# Substitutions in a minibinder against a thioredoxin fold protein

The target was a thioredoxin fold domain-containing protein from Flammeovirga, and the sequence used may represent one domain of it.

Target sequence: MFTLPTKLIQLRNNNHLREILDNNQKVILDFSTDWCPPCRVMEGTIANLTFELEGKAIVVKVDPEKFKDIADQYKIKGIPYFVGVVDNIESGRAHGIVPIQQLKNMINE

The site centered on a helical stretch of the target from P37 to N48, together with the loop residues I97 and P99. Much of this surface was nonpolar, with charges supplied by R40 and E43. The binder was a helical protein of 79 residues.

Starting binder sequence: DDDDDDDEYFYEMLYNYMQYLFRQLSYDPRTGRYRELTEEERREFEEVFEDFRRRGDRDPDEFVDEIERAVRRIAARRQ

This is the structural model for those sequences.
């Protein structure tokens, strides 16, 4: 399923998040870990989402255990957790196992 | 009625995960070759999903555990 152009971006550091938000009008933050079973269930949906949004929005995975400061900033409680950001302003959020259209709706897609 | 719509989307997300795993199993990184799952291999996975849905089970931890055991069995046989 995955090709290199549609691979889910993994957040590397806080500057990387700033770069993503500054250079992309529409962003979805995917707060999740590899060990989390409901996060793993969502992997297929997130792969489909990333492919469908290519050229329109960026989906970036944020490990809340590695990026506690970012998770605290967004008040993340429980995972998986999804936050839409449009023009650097939070535009919607969703939690848990949710359909792809709900994720798109967070950023008006 | 509204709960039924939510239940339908839940199993759709599980189905998406199963399809994702099919794609991962179909690609052999050692040879770079793509080989589709056989009908028997697909049926093995689909039976896990169908049994899970028939039970009305909504525990994602249990689904992941069950489906990944099937992944390991099939991966071992494809060696």
């Amino acid at each position: 399923m995955f090709t290199l152009p549609t691979k889910l971006i993994q957040l590397r550091n806080n500057n990387h998040l700033r770069e993503i938000l500054d250079n992309n009008q529409k962003v979805i933050l995917d707060f999740s870990t590899d060990w989390c079973p409901p996060c793993r269930v969502m992997e297929g949906t997130i792969a489909n989402l990333t492919f469908e949004l290519e050229g329109k929005a960026i989906v970036v995975k944020v490990d809340p255990e590695k990026f506690k400061d970012i998770a605290d900033q967004y008040k993340i409680k429980g995972i998986p957790y999804f936050v839409g950001v449009v023009d650097n302003i939070e535009s919607g959020r969703a939690h848990g196992i949710v359909p792809i259209q709900q994720l798109k709706n967070m950023i008006n897609e | 009625d509204d709960d039924d719509d939510d239940d339908e989307y839940f199993y759709e997300m599980l189905y998406n995960y199963m399809q994702y795993l099919f794609r991962q199993l179909s690609y052999d990184p050692r040879t770079g070759r793509y080989r589709e799952l056989t009908e028997e291999e697909r049926r093995e996975f689909e039976e896990v999903f169908e049994d899970f849905r028939r039970r009305g089970d909504r525990d994602p931890d249990e689904f992941v555990d069950e489906i990944e055991r099937a992944v390991r069995r099939i991966a071992a046989r494809r060696q």

Helix 1 of the binder met the site through Y9, F10, M13, L14, N16, Y17 and Y20, and helix 3 through P60, D61, V64 and E68. Each step was made on, and compared with, the best design up to that point, called the parent sequence. All structures and outcomes described here were computed, and none was measured.

## Step 1: D61→E

Introducing D61→E into the binder was predicted to improve binding. In helix 3, both the aspartate and the glutamate rested against target P37, and the neighboring binder residue P60 gained a contact with the same proline. Glutamate keeps the negative charge while adding a methylene group, which may have let this end of the helix settle better against the ring. The substitution was carried forward.

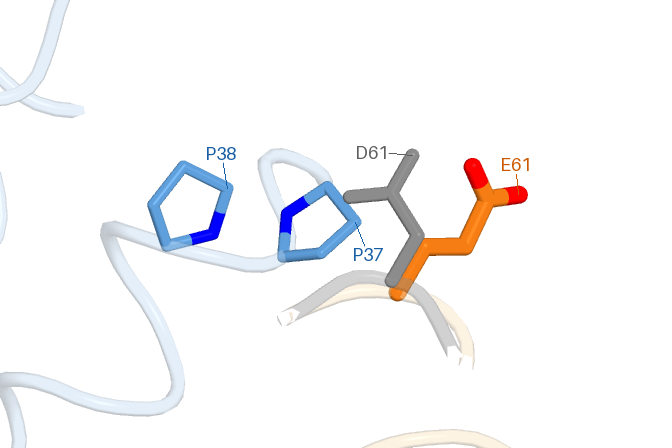
D61→E beside target P37 and P38, with the old side chain in gray, the new one in orange and target residues in blue. Throughout, dashed lines are the polar contacts of just the one model drawn; the text counts only contacts that most of the models share.

## Step 2: L14→Q

L14→Q gave a far worse predicted binder. L14, in helix 1, had lain against target V41, whereas the glutamine variant could not be placed on the target with confidence. A polar amide is a poor partner for valine, so the loss of a hydrophobic pairing was a likely cause. Leucine was retained.

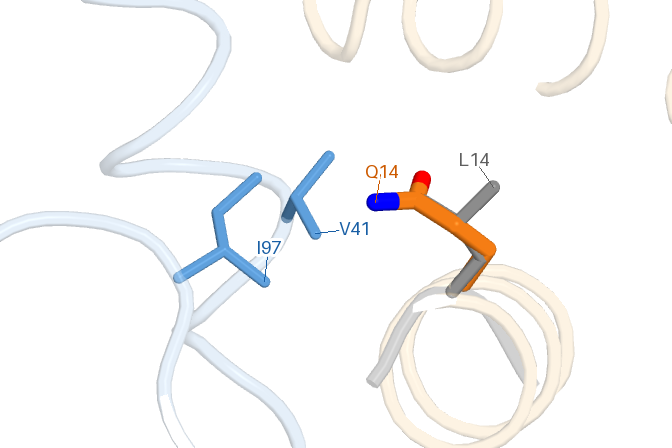
L14→Q near target V41 and I97, with the variant superimposed on the parent's pose.

## Step 3: E68→D

With E68→D applied, contact with the target was expected to persist about unchanged. Either acid at this helix 3 position formed a salt bridge with target R40, so the shorter side chain still reached its partner. Binder Y9 gained a contact with target V98, and binder Y17 a hydrogen bond to R40, without evident benefit. The parent sequence stood.

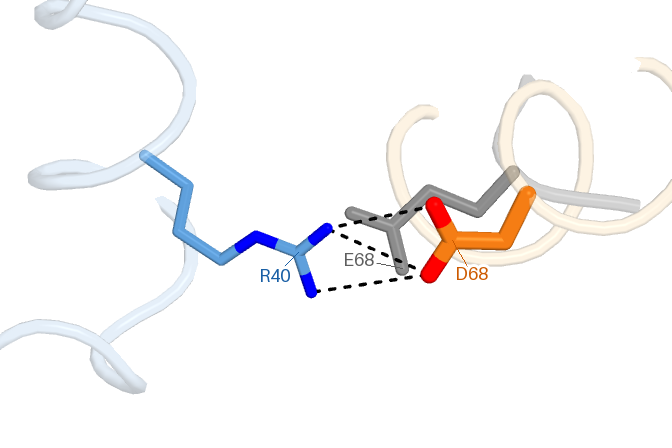
E68→D beside target R40.

## Step 4: M13→W + Y20→N

The predicted outcome of M13→W + Y20→N was a large loss of engagement. In helix 1, M13 had nestled among target M42, T45, I97, V98 and P99, while Y20 had covered target E43, G44 and A47. No reliable binding mode emerged for the variant, which was discarded. Tryptophan may have been too bulky, or asparagine too small and polar to replace a ring, but the effects could not be separated.

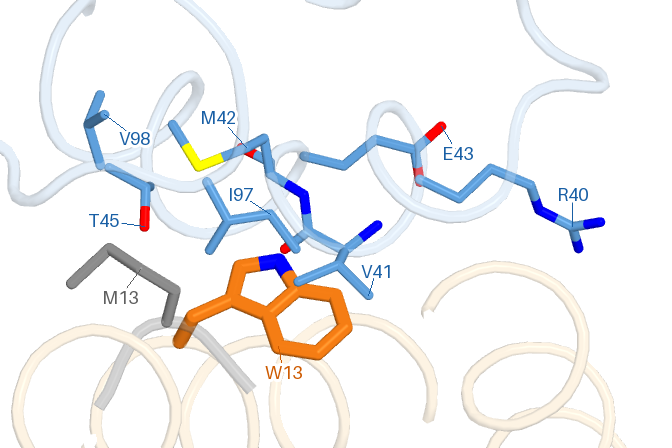
M13→W among target residues including M42, T45, I97 and V98, with the variant superimposed on the parent's pose.

## Step 5: F10→I + M13→A

Judged by the prediction, F10→I + M13→A was a large loss for binding. Both helix 1 residues had touched target I97, with M13 also reaching the surrounding nonpolar patch. The variant's position on the target was uncertain. Shrinking two neighboring side chains may have removed too much hydrophobic surface, although either change might have dominated. The pair was rejected.

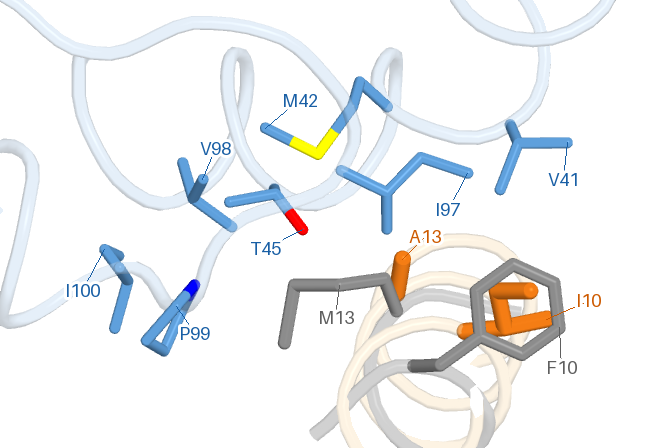
F10→I and M13→A near target V41, M42, T45 and I97 through I100.

## Step 6: E68→D + A75→R

Introducing E68→D + A75→R improved predicted binding. In helix 3, D68 preserved the salt bridge with target R40, while position 75 made no lasting contact with the target as either residue. E68→D alone had been neutral on the same parent, which pointed to A75→R, by itself or in combination. The contacts did not explain the gain. Both substitutions entered the parent sequence.

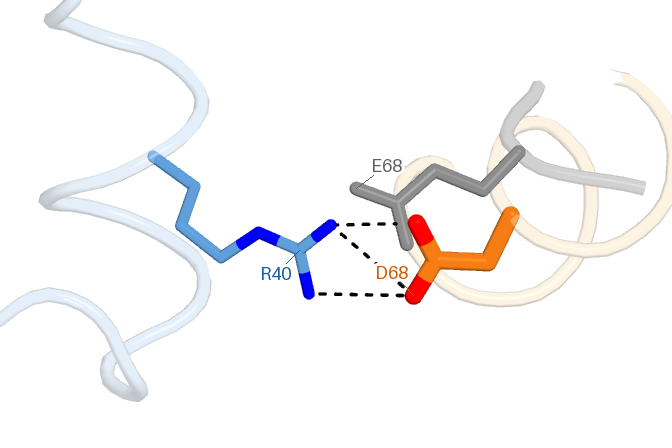
E68→D and target R40.

## Step 7: P60→V

P60→V yielded a worse binder in the prediction. Like proline, valine touched target P37, P38 and I97 from helix 3. The losses appeared in helix 1, where N16 gave up its contact with target G44 and its hydrogen bond to T45, and Y17 parted from target E43. Proline restricts the backbone and may have helped both helices meet the target together. It was retained.

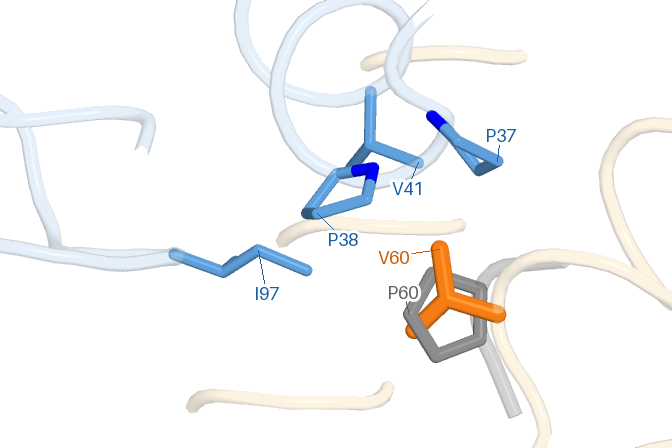
P60→V near target P37, P38, V41 and I97.

## Step 8: Q19→N

When Q19→N was applied, modelled binding remained about the same. The substitution shortened an amide side chain in helix 1 by one methylene group. Neither version consistently touched the target, in keeping with the neutral result, and the parent sequence was unchanged.

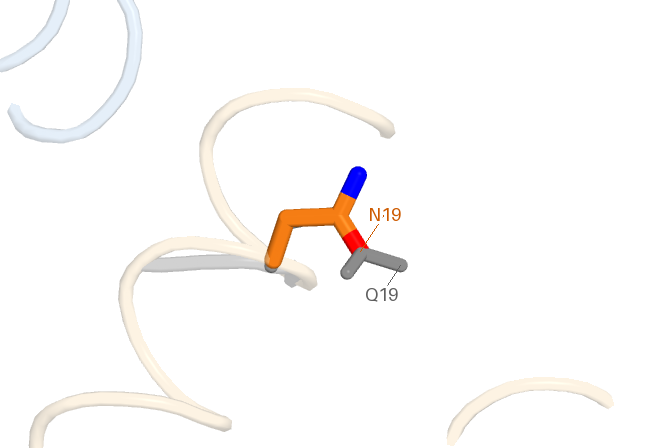
Q19→N, with no target residue close enough to be drawn.

## Step 9: Y20→R + V64→D

The computed outcome of Y20→R + V64→D was a severe loss of engagement. Y20 in helix 1 had lain over target E43, G44 and A47, and V64 in helix 3 against target P37 and R40. The variant had no dependable placement. Although each new charge might have found an opposite one nearby, burying charged groups costs favorable interactions with water, and either substitution could have spoiled the packing. Neither was kept.

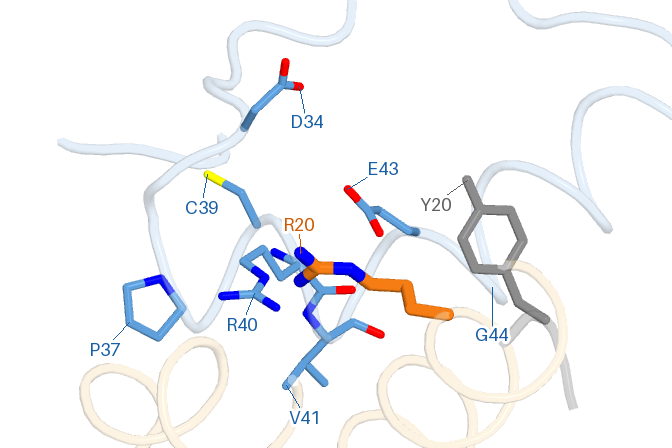
Y20→R with target residues including R40, V41, E43 and G44, the variant superimposed on the parent's pose.

## Step 10: M13→A + E46→V

By the prediction, M13→A + E46→V was a gain for binding. Where M13 in helix 1 had pressed against target M42, T45, I97, V98 and P99, alanine only grazed V41, M42, T45 and I97. Binder position 46, in helix 2, had no regular target contact before or after.

A small side chain may have let helix 1 sit more comfortably, or valine may have acted within the binder, but neither substitution was tested alone. The tolerance of alanine here cast suspicion on F10→I in step 5, although the backgrounds differed.

Both substitutions were carried forward. In this new parent sequence, binder Q24, Y27 and Y34 contacted the target's N-terminal residues P5, L4 and M1, respectively.

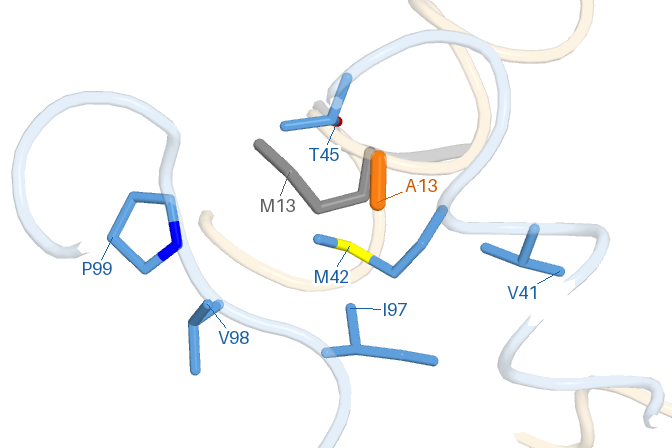
M13→A among target V41, M42, T45, I97, V98 and P99.

## Step 11: Y9→A + S26→G

Introducing Y9→A + S26→G was predicted to weaken binding greatly. Both positions lay in helix 1. Alanine still met target P99, as tyrosine had, and position 26 lacked a stable target contact in either form. Binder Q24 lost its contact with target P5. The missing ring may have left P99 poorly covered, or flexible glycine may have loosened the helix. The pair was discarded.

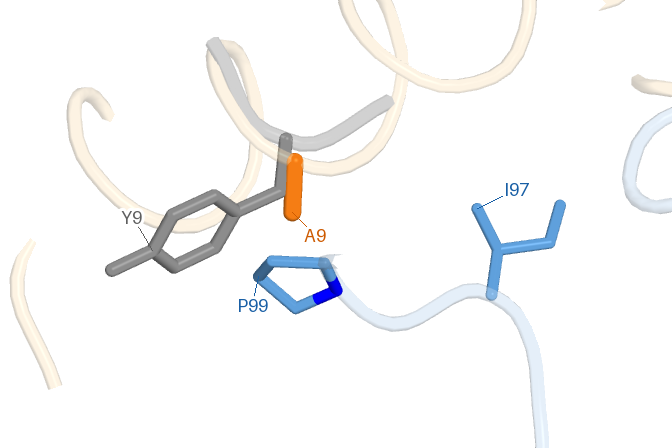
Y9→A beside target I97 and P99.

## Step 12: F10→Y

F10→Y made a worse predicted binder. Both rings leaned on target I97 from helix 1, so the contacts alone did not account for the result. Tyrosine adds a hydroxyl group, which may have been poorly accommodated beside a hydrocarbon side chain that offers no hydrogen bond. Phenylalanine stayed.

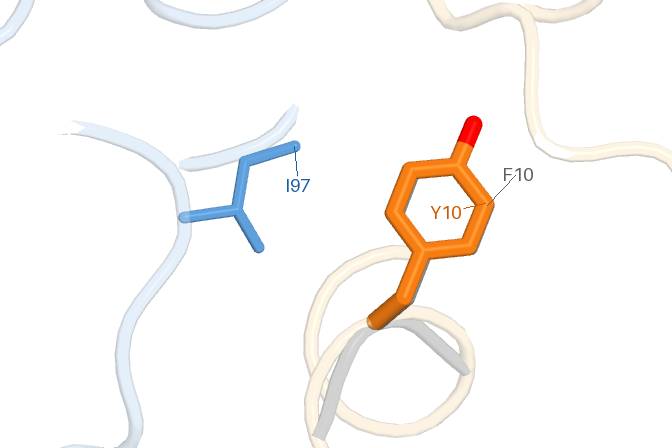
F10→Y beside target I97.

## Step 13: L25→V + P60→V

With L25→V + P60→V applied, binding was expected to weaken sharply. Position 25, in helix 1, had no persistent target contact either way. In helix 3, V60 kept proline's contacts with target P37 and P38 and added V41, while binder Q24 parted from target P5. The result agreed with step 7 in favoring proline, though valine's low helix propensity at position 25 may have added to the cost. Neither substitution was kept.

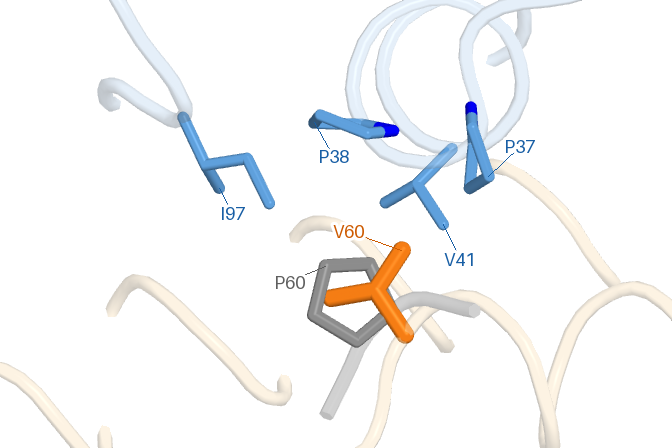
P60→V with target P37, P38, V41 and I97.

## Step 14: Y17→T + Y34→F

The modelled outcome of Y17→T + Y34→F was a loss of engagement. Y17 in helix 1 had spread across target R40, V41 and E43, whereas threonine hydrogen-bonded to the backbone of V41 and G44. In the binder's loop, phenylalanine lost the hydrogen bond that Y34 had made to the backbone of target M1. Binder F10 gained contact with target V41, and binder Y27 left target L4. The new hydrogen bonds apparently did not make up for what was removed, and the pair was rejected.

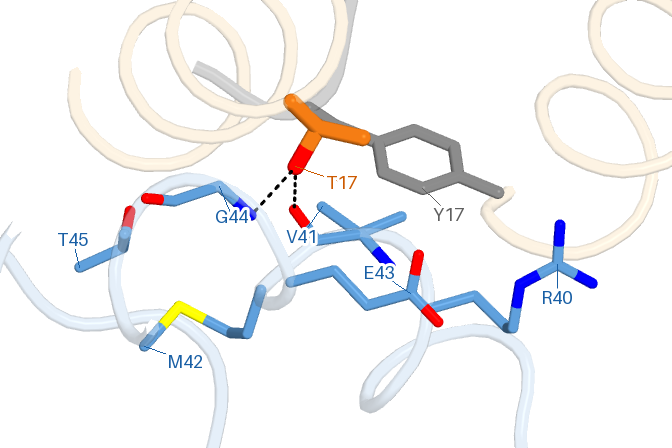
Y17→T beside target R40 through T45.

## Step 15: A13→Q + D68→P

On the computed evidence, A13→Q + D68→P was a large loss for binding. In helix 1, glutamine replaced alanine's light touch with fuller contacts to target M42, T45, I97 and V98, including a hydrogen bond to T45. In helix 3, proline merely brushed target R40, and the salt bridge vanished. Binder Q24 also lost target P5.

Proline removes the charge and tends to distort the middle of a helix, making it a plausible cause. A polar side chain in the largely nonpolar patch could also have contributed. The parent sequence stood.

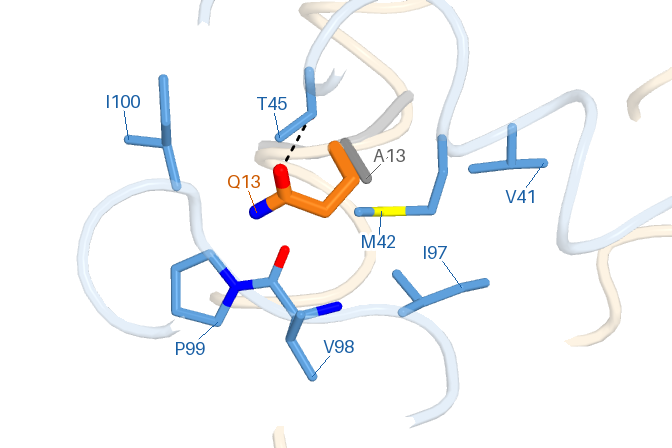
A13→Q among target V41, M42, T45 and I97 through I100.

## Step 16: E12→D + Y34→F

Introducing E12→D + Y34→F left predicted binding about the same. Shortening E12 in helix 1 removed a marginal contact with target P99. Loop residue 34 exchanged its hydrogen bond to the backbone of target M1 for packing against target F2, and binder Q24 lost target P5. The tolerance of Y34→F here suggested that Y17→T had been the more costly change in step 14. Neither substitution was adopted.

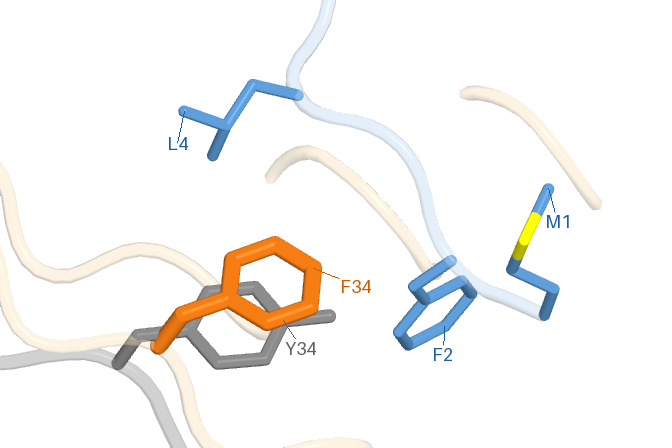
Y34→F near target M1, F2 and L4.

## Step 17: Y27→V + D28→N

Y27→V + D28→N produced little change in computed binding. In the binder's loop, Y27 had rested on target L4, whereas the smaller valine only skimmed target F2. Position 28 had no consistent target partner, charged or neutral, and binder Q24 again lost target P5. These peripheral contacts seemed to contribute little, and the parent sequence was retained.

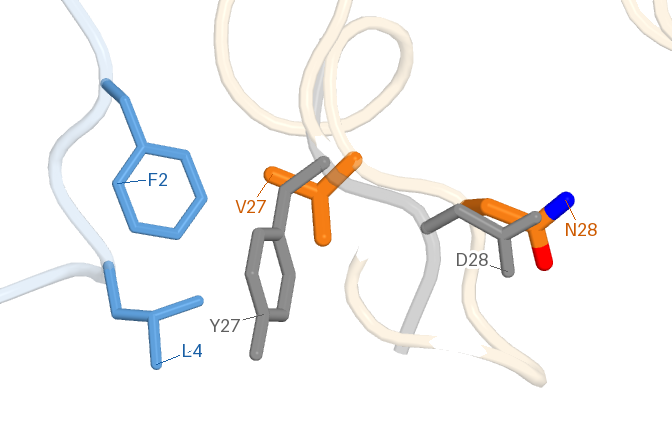
Y27→V and D28→N near target F2 and L4.

## Step 18: Y27→I

When Y27→I was applied, binding was expected to hold about steady. Isoleucine in this loop did not maintain tyrosine's contact with target L4, and binder Q24 separated from target P5. Losing both without a clear penalty supported the inference that the target's N-terminus was a minor part of the site. The substitution was not carried forward.

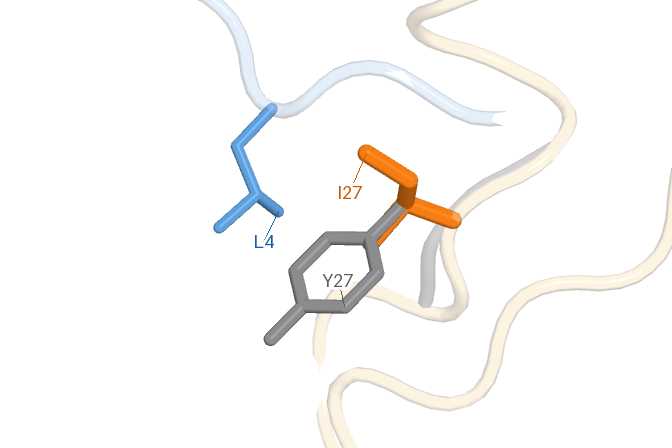
Y27→I near target L4.

## Step 19: Q19→N

The predicted outcome of Q19→N on this parent sequence was a loss of engagement. Neither amide made a sustained contact with the target from helix 1, so the contacts offered no explanation. The same substitution had been neutral in step 8, before M13→A + E46→V. Asparagine suits helices less well than glutamine, which may have mattered more in the later background. Glutamine was retained.

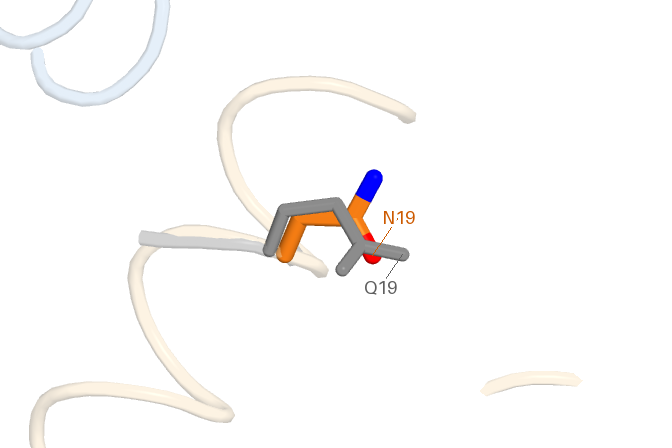
Q19→N, with no target residue near enough to appear.

## The final design

The best design was the one from step 10, carrying M13→A + E46→V + D61→E + E68→D + A75→R. Its predicted binding was far better than that of the starting design, and its interface was modelled with confidence.

Final binder sequence: DDDDDDDEYFYEALYNYMQYLFRQLSYDPRTGRYRELTEEERREFVEVFEDFRRRGDRDPEEFVDEIDRAVRRIRARRQ

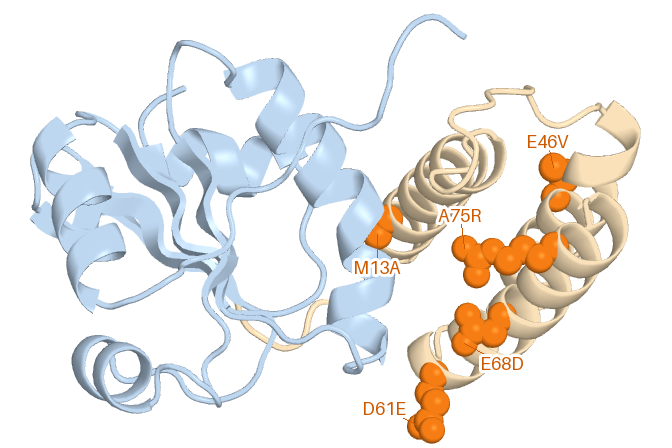
The whole final complex, with the target in pale blue, the binder in pale orange and side chains that differ from the start as orange spheres.

## What this target wants from a binder

The predictions favored a hydrophobic and aromatic face on helix 1. Single substitutions gave the clearest support for phenylalanine at binder position 10, against target I97, and leucine at 14, against target V41, since more polar replacements fared worse at both. Paired substitutions suggested keeping tyrosines at binder positions 9, 17 and 20, to cover target P99 and the helix from R40 to A47. Binder N16, never varied, supplied a hydrogen bond to target T45. Alanine sufficed at position 13, while tryptophan and glutamine appeared there only in unfavorable pairs.

On helix 3, the predictions favored proline at 60 against target P37 and P38, glutamate at 61 beside P37, and an acid at 68 to pair with target R40. Valine at 64 completed this face, although it was replaced only as part of a pair. Contacts with the target's N-terminus appeared largely dispensable.

The predictions argued against adding polarity or charge at the nonpolar contacts, shrinking the aromatic side chains of helix 1, and exchanging P60 for valine. More tentatively, they disfavored residues that are poor helix formers within the helices, even at positions that did not touch the target.